# Substitutions in a minibinder against a SiaC family protein

The target was a bacterial SiaC family regulatory phosphoprotein domain-containing protein.

Target sequence: MENIKIEATDRSPEIDFDFANNKFNLRGESYPEDVTAFYGPVVAKLEEHLGNQDGAAIAFNFELIYFNSSSAKILMGLFDLLDDTADDGNEVTITWAYEEEDDNMQELGEEFGEDLENAKFVLKEIAT

Starting binder sequence: NERVKELEAAFDAYMDSVKAPEEAVGEPGPEDKEMFLKLIKIGVALYRFVKREQKAAERAARNQ

Predicted complex (target, then binder):
């Protein structure tokens, strides 16, 4: 599957999906004008790829500064997808990176990760 | 399951009602960010509840 690289904008995050190495990054701010148009294609490809993995090591890193409620729905679905991928026999690590002193983003990460059953969840503080 | 579909619709309606301050006007202050955090926490809890109900309905369907 061909890698996906989308540059960040003021309203949408950087997407860096390295399917060959199972390393996935979502970085920046997320309040795109049309969340379905932005995320739909990339999530569909991610779902297809992850569904074909068996016994793989998979790393997904979130480094979000800001997001809106429609993006939050996407994030909830991504956490669910990653946890299901781990349940299917993969070693999935989810990293939630947050800036030093950003207590709100840290708490959001804790909330998204609280009920993961299968994937590993890592909170990572970033020095600013 | 009609109950699960109602819960899914309620979740979608709730999330549609939650607007980040940036989506409306101006620059957000600390209080706006704290309110958004609380509303998203409720959204995550609702999402989890809906997913648990979906799994329960799927198990019930398999046992019939």
């Amino acid at each position: 599957m061909e890698n996906i690289k989308i540059e960040a904008t003021d309203r949408s995050p950087e997407i860096d999906f390295d399917f060959a190495n199972n390393k996935f990054n979502l970085r920046g701010e997320s309040y795109p004008e049309d969340v379905t148009a932005f995320y739909g294609p990339v999530v569909a490809k991610l779902e297809e790829h992850l569904g074909n993995q068996d016994g793989a090591a998979i790393a997904f890193n979130f480094e979000l500064i800001y997001f809106n409620s429609s993006s939050a729905k996407i994030l909830m679905g991504l956490f669910d997808l990653l946890d299901d991928t781990a349940d299917d026999g993969n070693e999935v690590t989810i990293t939630w990176a947050y800036e030093e002193e950003d207590d709100n983003m840290q708490e959001l990460g804790e909330e998204f990760g609280e009920d993961l059953e299968n994937a590993k969840f890592v909170l990572k503080e970033i020095a600013t | 399951n009609e109950r699960v579909k109602e819960l899914e619709a309620a979740f979608d309606a709730y999330m549609d009602s939650v607007k980040a301050p940036e989506e409306a006007v101006g620059e957000p202050g600390p209080e706006d960010k704290e309110m958004f955090l609380k509303l998203i926490k409720i959204g995550v809890a609702l999402y989890r509840f809906v997913k648990r109900e979906q799994k329960a309905a799927e198990r019930a369907a398999r046992n019939q």

All structures and effects described here were predicted, and none was measured.

## V44F and R48Y

Binder V44 lay against target M76, E111 and F112, while binder R48 formed salt bridges with target E111, E114 and D115. V44F with R48Y gave a worse predicted binder. F44 kept the same neighbors, but Y48 touched only D115, suggesting that this acidic patch favored a positive partner.

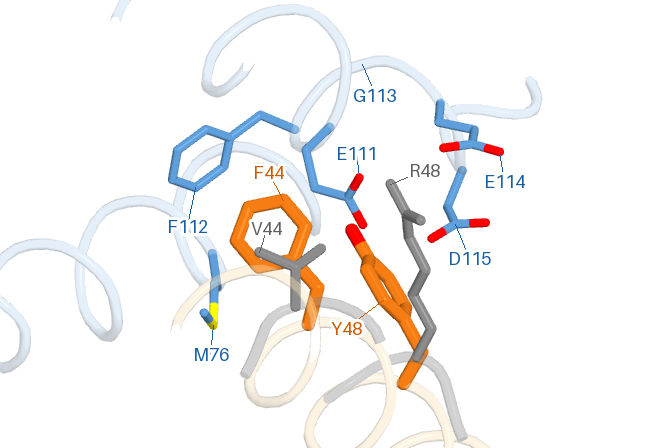
V44F and R48Y near target M76, E111, F112, E114 and D115, with old side chains gray, new ones orange and target residues blue. The close-ups each come from a single predicted structure, whose polar contacts are dashed; the text goes by what most predictions agree on, which may be fewer bonds.

## P28S and R52P

Binder loop residue P28 had no stable target contact, and R52 in helix 2 grazed target D115. The P28S/R52P mutant was predicted to bind less avidly than the incumbent, the best design so far. Neither new residue engaged the target. Proline, which lacks a backbone amide hydrogen, may have disturbed the helix.

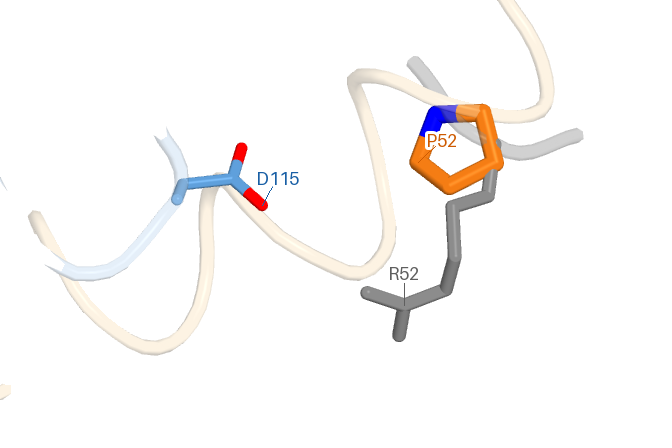
R52P beside target D115.

## E22Y and Y47V

Binder E22 hydrogen-bonded to target Y66, and binder Y47 rested on target M76 and hydrogen-bonded to D80. With E22Y and Y47V applied, predicted binding was reduced. Y22 found no lasting partner and V47 reached only M76, so either lost hydrogen bond could have contributed.

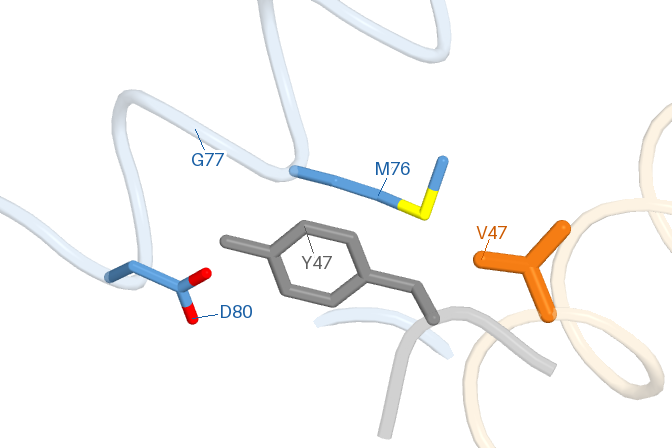
Y47V near target M76, G77 and D80.

## R3Y, E31K, L37N and K41Q

Binder R3 and E31 made no consistent target contact. L37 touched target N104, E107 and L108, while K41 paired with target E107 and touched E111. Together, the four substitutions were predicted to stabilize binding, and this mutant became the incumbent.

N37 hydrogen-bonded to the target backbone at N104 and still touched L108. Q41 kept only the E111 contact, and Y3 and K31 remained unengaged. The new hydrogen bond was one plausible source of the gain.

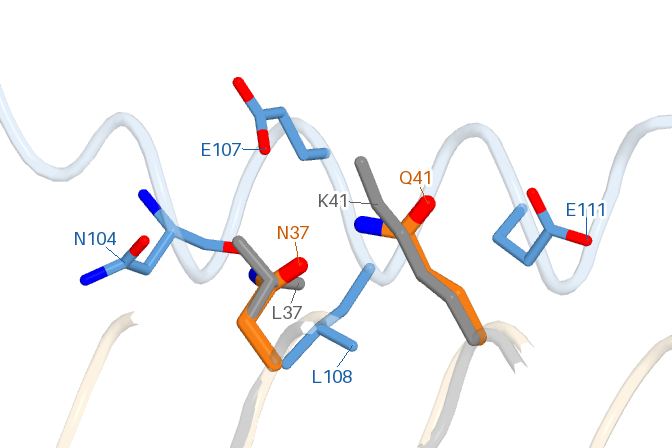
L37N and K41Q near target N104, E107, L108 and E111.

## N37L

This reversion removed the binder asparagine that bonded to the backbone of target N104 and touched L108. In sum, N37L was a predicted setback. Leucine contacted both residues, but its side chain could not form the hydrogen bond. Made alone, the substitution supported a role for N37 in the preceding gain.

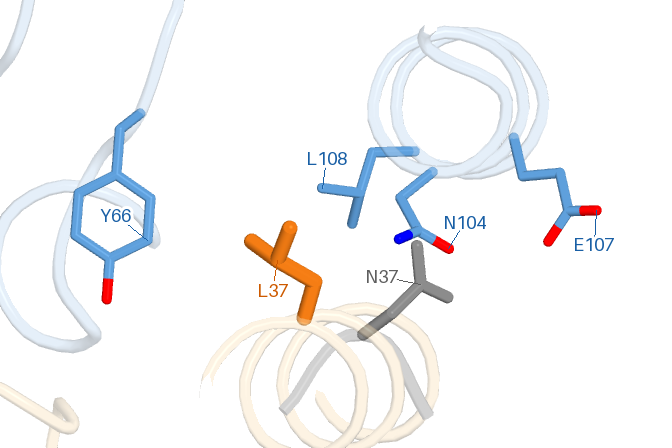
N37L near target Y66, N104, E107 and L108.

## E22I, N37Y, Y47R and R48K

Binder E22, N37 and Y47 hydrogen-bonded to target Y66, N104 and D80, respectively, and R48 bridged target E111, E114 and D115. Replacing all four gave a worse modelled binder. I22 and Y37 kept their neighbors without the hydrogen bonds, and R47 paired with D80. K48 lost the D115 salt bridge and a bond to the target F112 backbone. The polar losses may have outweighed the new pairing.

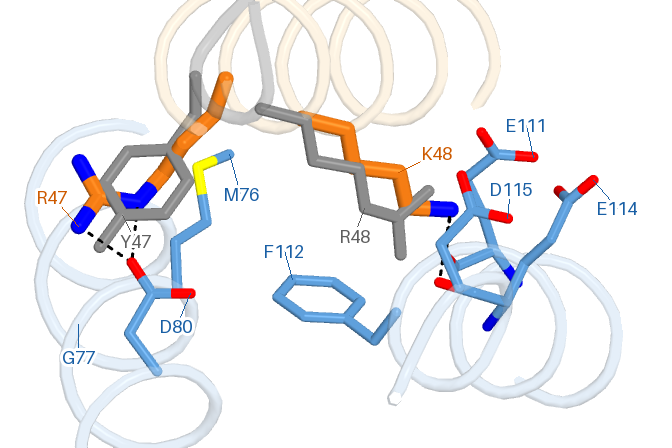
R48K and Y47R near target M76, D80, E111, E114 and D115.

## F36G and K51N

Binder F36 covered target F67 and N68, and binder K51 formed a salt bridge with target D80. The F36G/K51N mutant was expected to bind far less avidly than the incumbent. It could not be placed reliably on the target. Loss of the aromatic ring, a flexible glycine within helix 2 and removal of the charge were all possible causes.

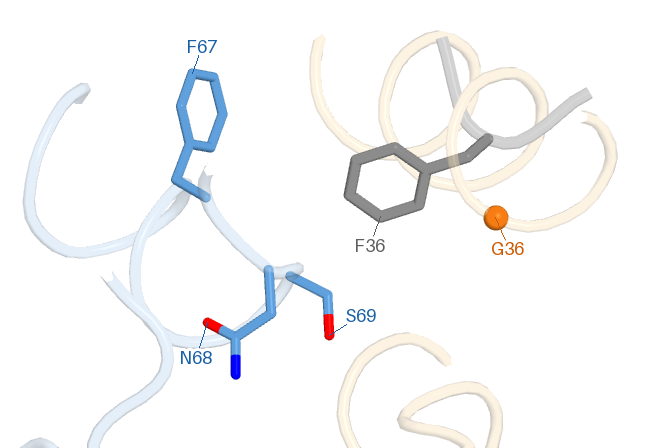
F36G near target F67, N68 and S69.

## M15E, I40E, Y47L and R48K

Binder M15 contacted target S69, K73 and M76, and I40 contacted target S69, A72 and L108. Y47 met target M76 and D80, while R48 engaged the acidic patch. With all four substitutions applied, predicted binding was greatly reduced. No dependable arrangement of the complex emerged. Burying carboxylates in place of two hydrophobic side chains was probably costly, although their effect was not isolated.

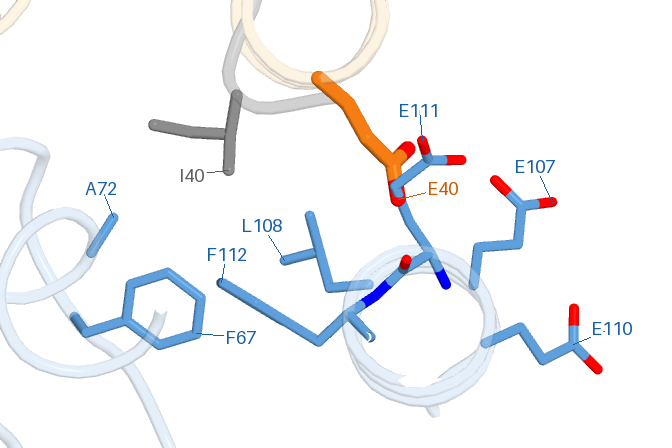
I40E, with the mutant overlaid on the earlier design's pose, near target F67, A72, L108 and F112.

## E8W and A45K

Binder E8 had no persistent target contact, and A45 only brushed target E111. The computed verdict on E8W with A45K was stabilizing for binding, and both were carried forward. K45 lay against E111 and formed a salt bridge with it, while W8 gained no partner. The charge pairing may have helped, but an indirect effect of W8 could not be excluded.

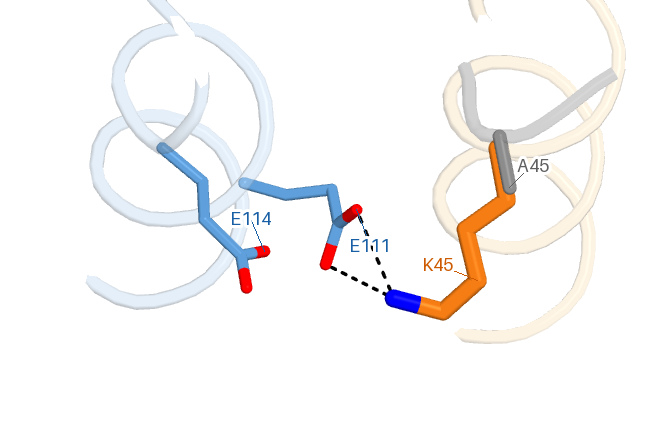
A45K near target E111 and E114.

## E22I

In the new incumbent, binder E22 rested against target Y31 and Y66. E22I amounted to a neutral change in predicted binding and was not kept. Isoleucine touched only Y31, suggesting that neither the charge nor the Y66 contact was essential in this background.

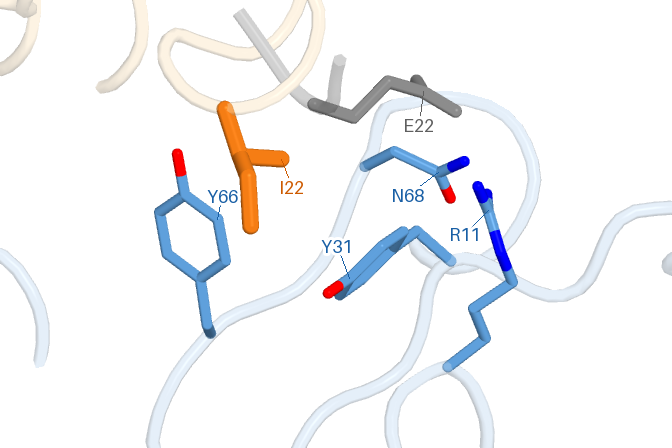
E22I near target R11, Y31, Y66 and N68.

## P21L, F36L, I40W and V44Y

Binder P21 grazed target Y66, and F36 covered target F67, N68 and S69. Binder I40 met target S69, A72 and L108, and V44 met target M76, E111 and F112. The four substitutions produced a far worse predicted binder.

L21 had no stable contact, L36 moved to Y66, W40 exchanged S69 for F67, and Y44 added a hydrogen bond to target D115. The binder shifted: its E22 reached S69, while its F11 and D12 lost their contacts. The larger rings at 40 and 44 may have crowded the interface.

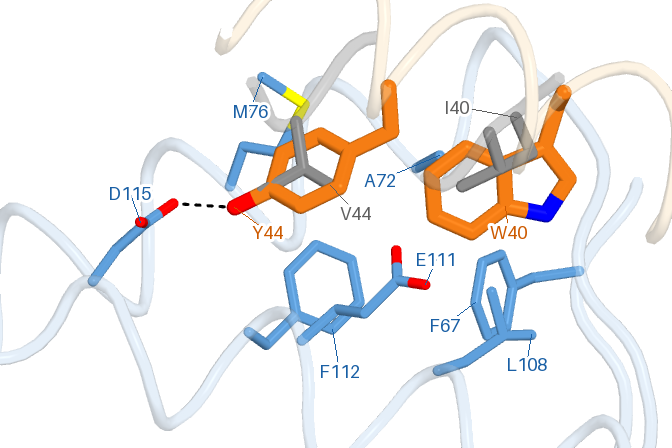
I40W and V44Y near target F67, A72, M76, L108, F112 and D115.

## V18Y

Binder V18 touched target S69 and hydrogen-bonded to it through the backbone. The V18Y mutant was predicted to bind far less avidly than the incumbent. Y18 still touched S69 but lost the bond, and binder F11 and M15 both left target M76. The bulky ring probably pushed helix 1 out of position.

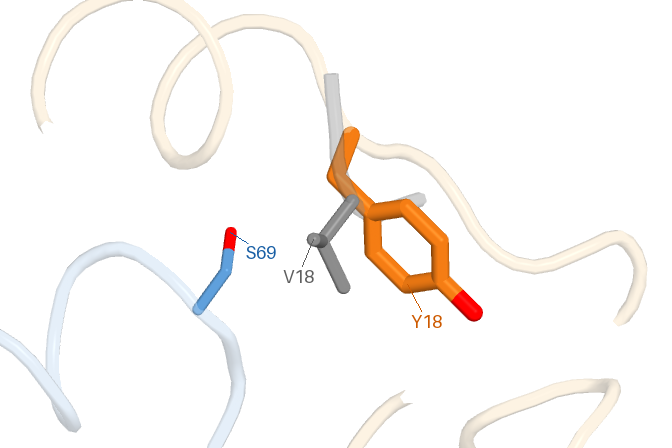
V18Y beside target S69.

## V44P and K45T

Binder V44 sat against target M76, E111 and F112, and binder K45 paired with E111. With V44P and K45T applied, modelled binding fell sharply. P44 kept the same neighbors, but T45 only skimmed target E111 and D115, and binder R48 also lost its E111 salt bridge. A proline in the middle of helix 2 may have compounded the loss of charge pairing.

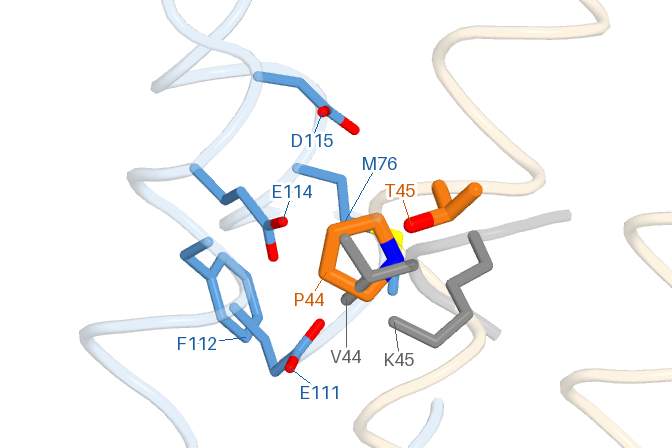
V44P and K45T near target M76, E111, F112 and D115.

## K33N and K45M

Binder K33 lightly touched target N104, and K45 formed its salt bridge with target E111. K33N with K45M was predicted to be neutral for binding, and neither was retained. N33 had no lasting contact, and M45 only brushed E111. Binder E23 took over hydrogen bonding to target S69 from binder M15 and V18. The K45 salt bridge thus appeared dispensable here, or its loss was offset.

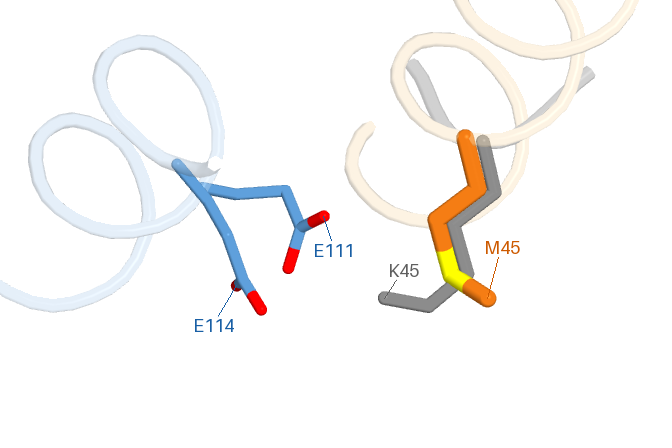
K45M near target E111 and E114.

## R52Y

Binder R52 made only marginal contact with target D115. Overall, R52Y left predicted binding about the same, and the incumbent stayed. Y52 did not engage the target, while binder K45 gained a salt bridge with target E114. Tolerance of tyrosine fitted the idea that any harm from the earlier proline came through the backbone.

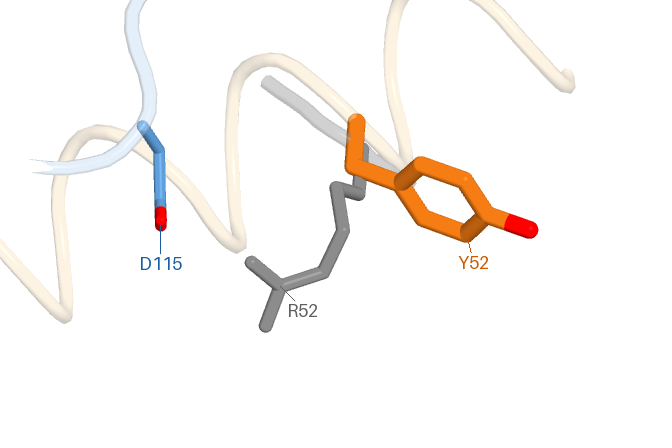
R52Y beside target D115.

## N37L, Q41K, I42E and K45A

Binder N37 hydrogen-bonded to target N104 and touched L108, binder Q41 and K45 contacted target E111, and I42 had no regular partner. Replacing all four gave a worse predicted binder. L37 touched target Y66, N104 and L108 without hydrogen bonds, and A45 touched E111 without a salt bridge. E42 stayed unengaged. K41 regained its pairing with target E107, apparently too little compensation for the losses.

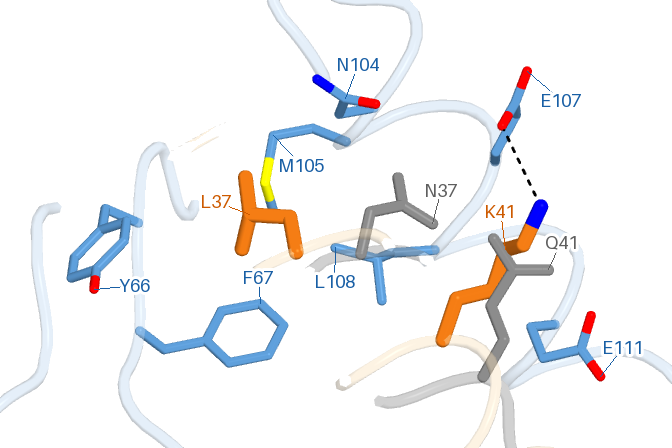
N37L and Q41K near target Y66, N104, E107, L108 and E111.

## D12L, M15Q, P21T and I40Y

Binder D12 paired with target K73, and M15 contacted target S69, K73 and M76. P21 grazed target Y66, and I40 met target S69, A72 and L108. This mutant was expected to bind far less avidly than the incumbent. Its position on the target was too uncertain to assign contacts. Crowding at 40, added polarity at 15 and the missing charge at 12 were each plausible causes.

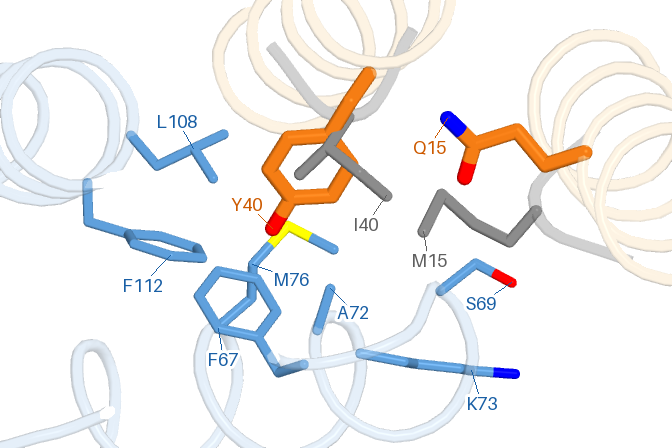
I40Y and M15Q near target S69, A72, K73, M76 and L108.

## P21L

Binder P21, in helix 1, made only glancing contact with target Y66. With P21L applied, predicted binding was greatly enhanced, and the mutant became the incumbent.

L21 had no stable target contact, so direct packing did not explain the gain. Binder E22 now hydrogen-bonded to the backbone and side chain of target S69, while binder M15 and V18 lost their backbone bonds to it. Removing proline may have freed this segment to rearrange. The same E22 contacts had appeared when P21L accompanied F36L, I40W and V44Y, which presumably masked its benefit.

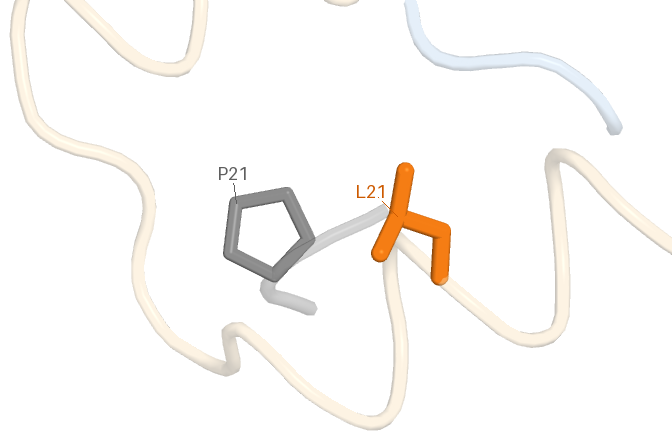
P21L, with the old binder overlaid on the new pose and no target residue close enough to be drawn.

## E27D

Binder loop residue E27 formed a salt bridge with target R11 and a hydrogen bond with target Y31. The computed verdict on E27D was neutral for binding, and E27 was retained. The shorter aspartate kept the salt bridge but lost the hydrogen bond, which suggested that the latter contributed little.

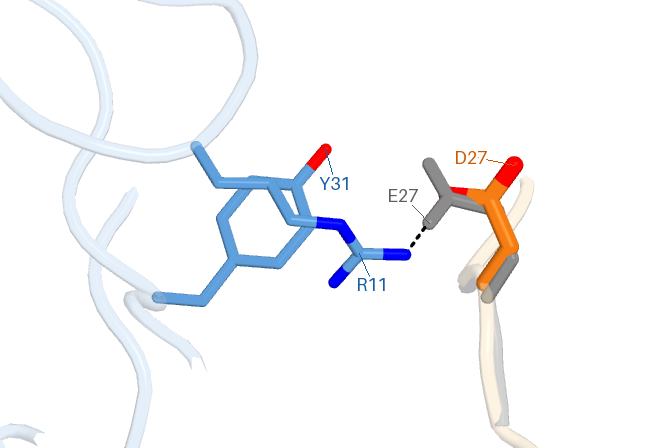
E27D near target R11 and Y31.

## Final design and target preferences

The best design carried R3Y, E8W, P21L, E31K, L37N, K41Q and A45K. It was predicted to bind far better than the starting design, with a confidently modelled interface.

Final binder sequence: NEYVKELWAAFDAYMDSVKALEEAVGEPGPKDKEMFNKLIQIGVKLYRFVKREQKAAERAARNQ

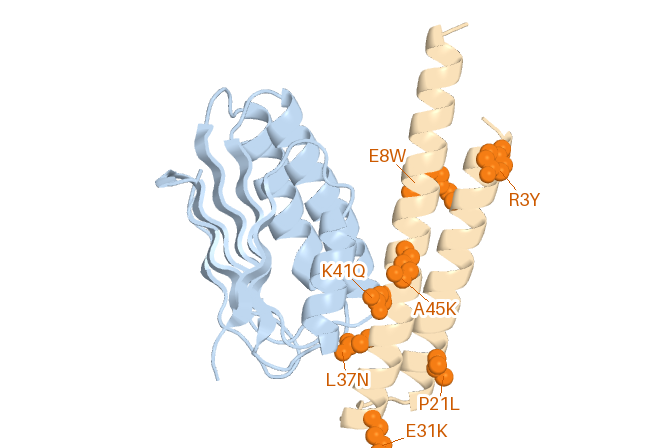
The whole final complex, with the target pale blue, the binder pale orange and side chains that differ from the start as orange spheres.

The predictions favored a hydrophobic center, with binder F11, M15, V44 and Y47 around target M76, and binder F36 and I40 along target Y66 to S69. Compact side chains suited binder position 18 and probably 40 and 44, although the last two were changed only in combinations.

Around this center, the favored design matched the target's charges. Binder K45, R48 and R52 faced the acidic patch of target E111, E114 and D115, although K45 and R52 appeared replaceable. Binder Y47 and K51 engaged target D80, and binder D12 and E27 paired with target K73 and R11, respectively.

The clearest single-position gains came from leucine over proline at binder position 21, which accompanied E22 bonding to target S69, and asparagine over leucine at 37, although its hydrogen bond to target N104 was absent from the final model. The predictions disfavored mutants that put larger rings or acidic groups into the center, introduced proline or glycine into helix 2, or removed several polar contacts at once.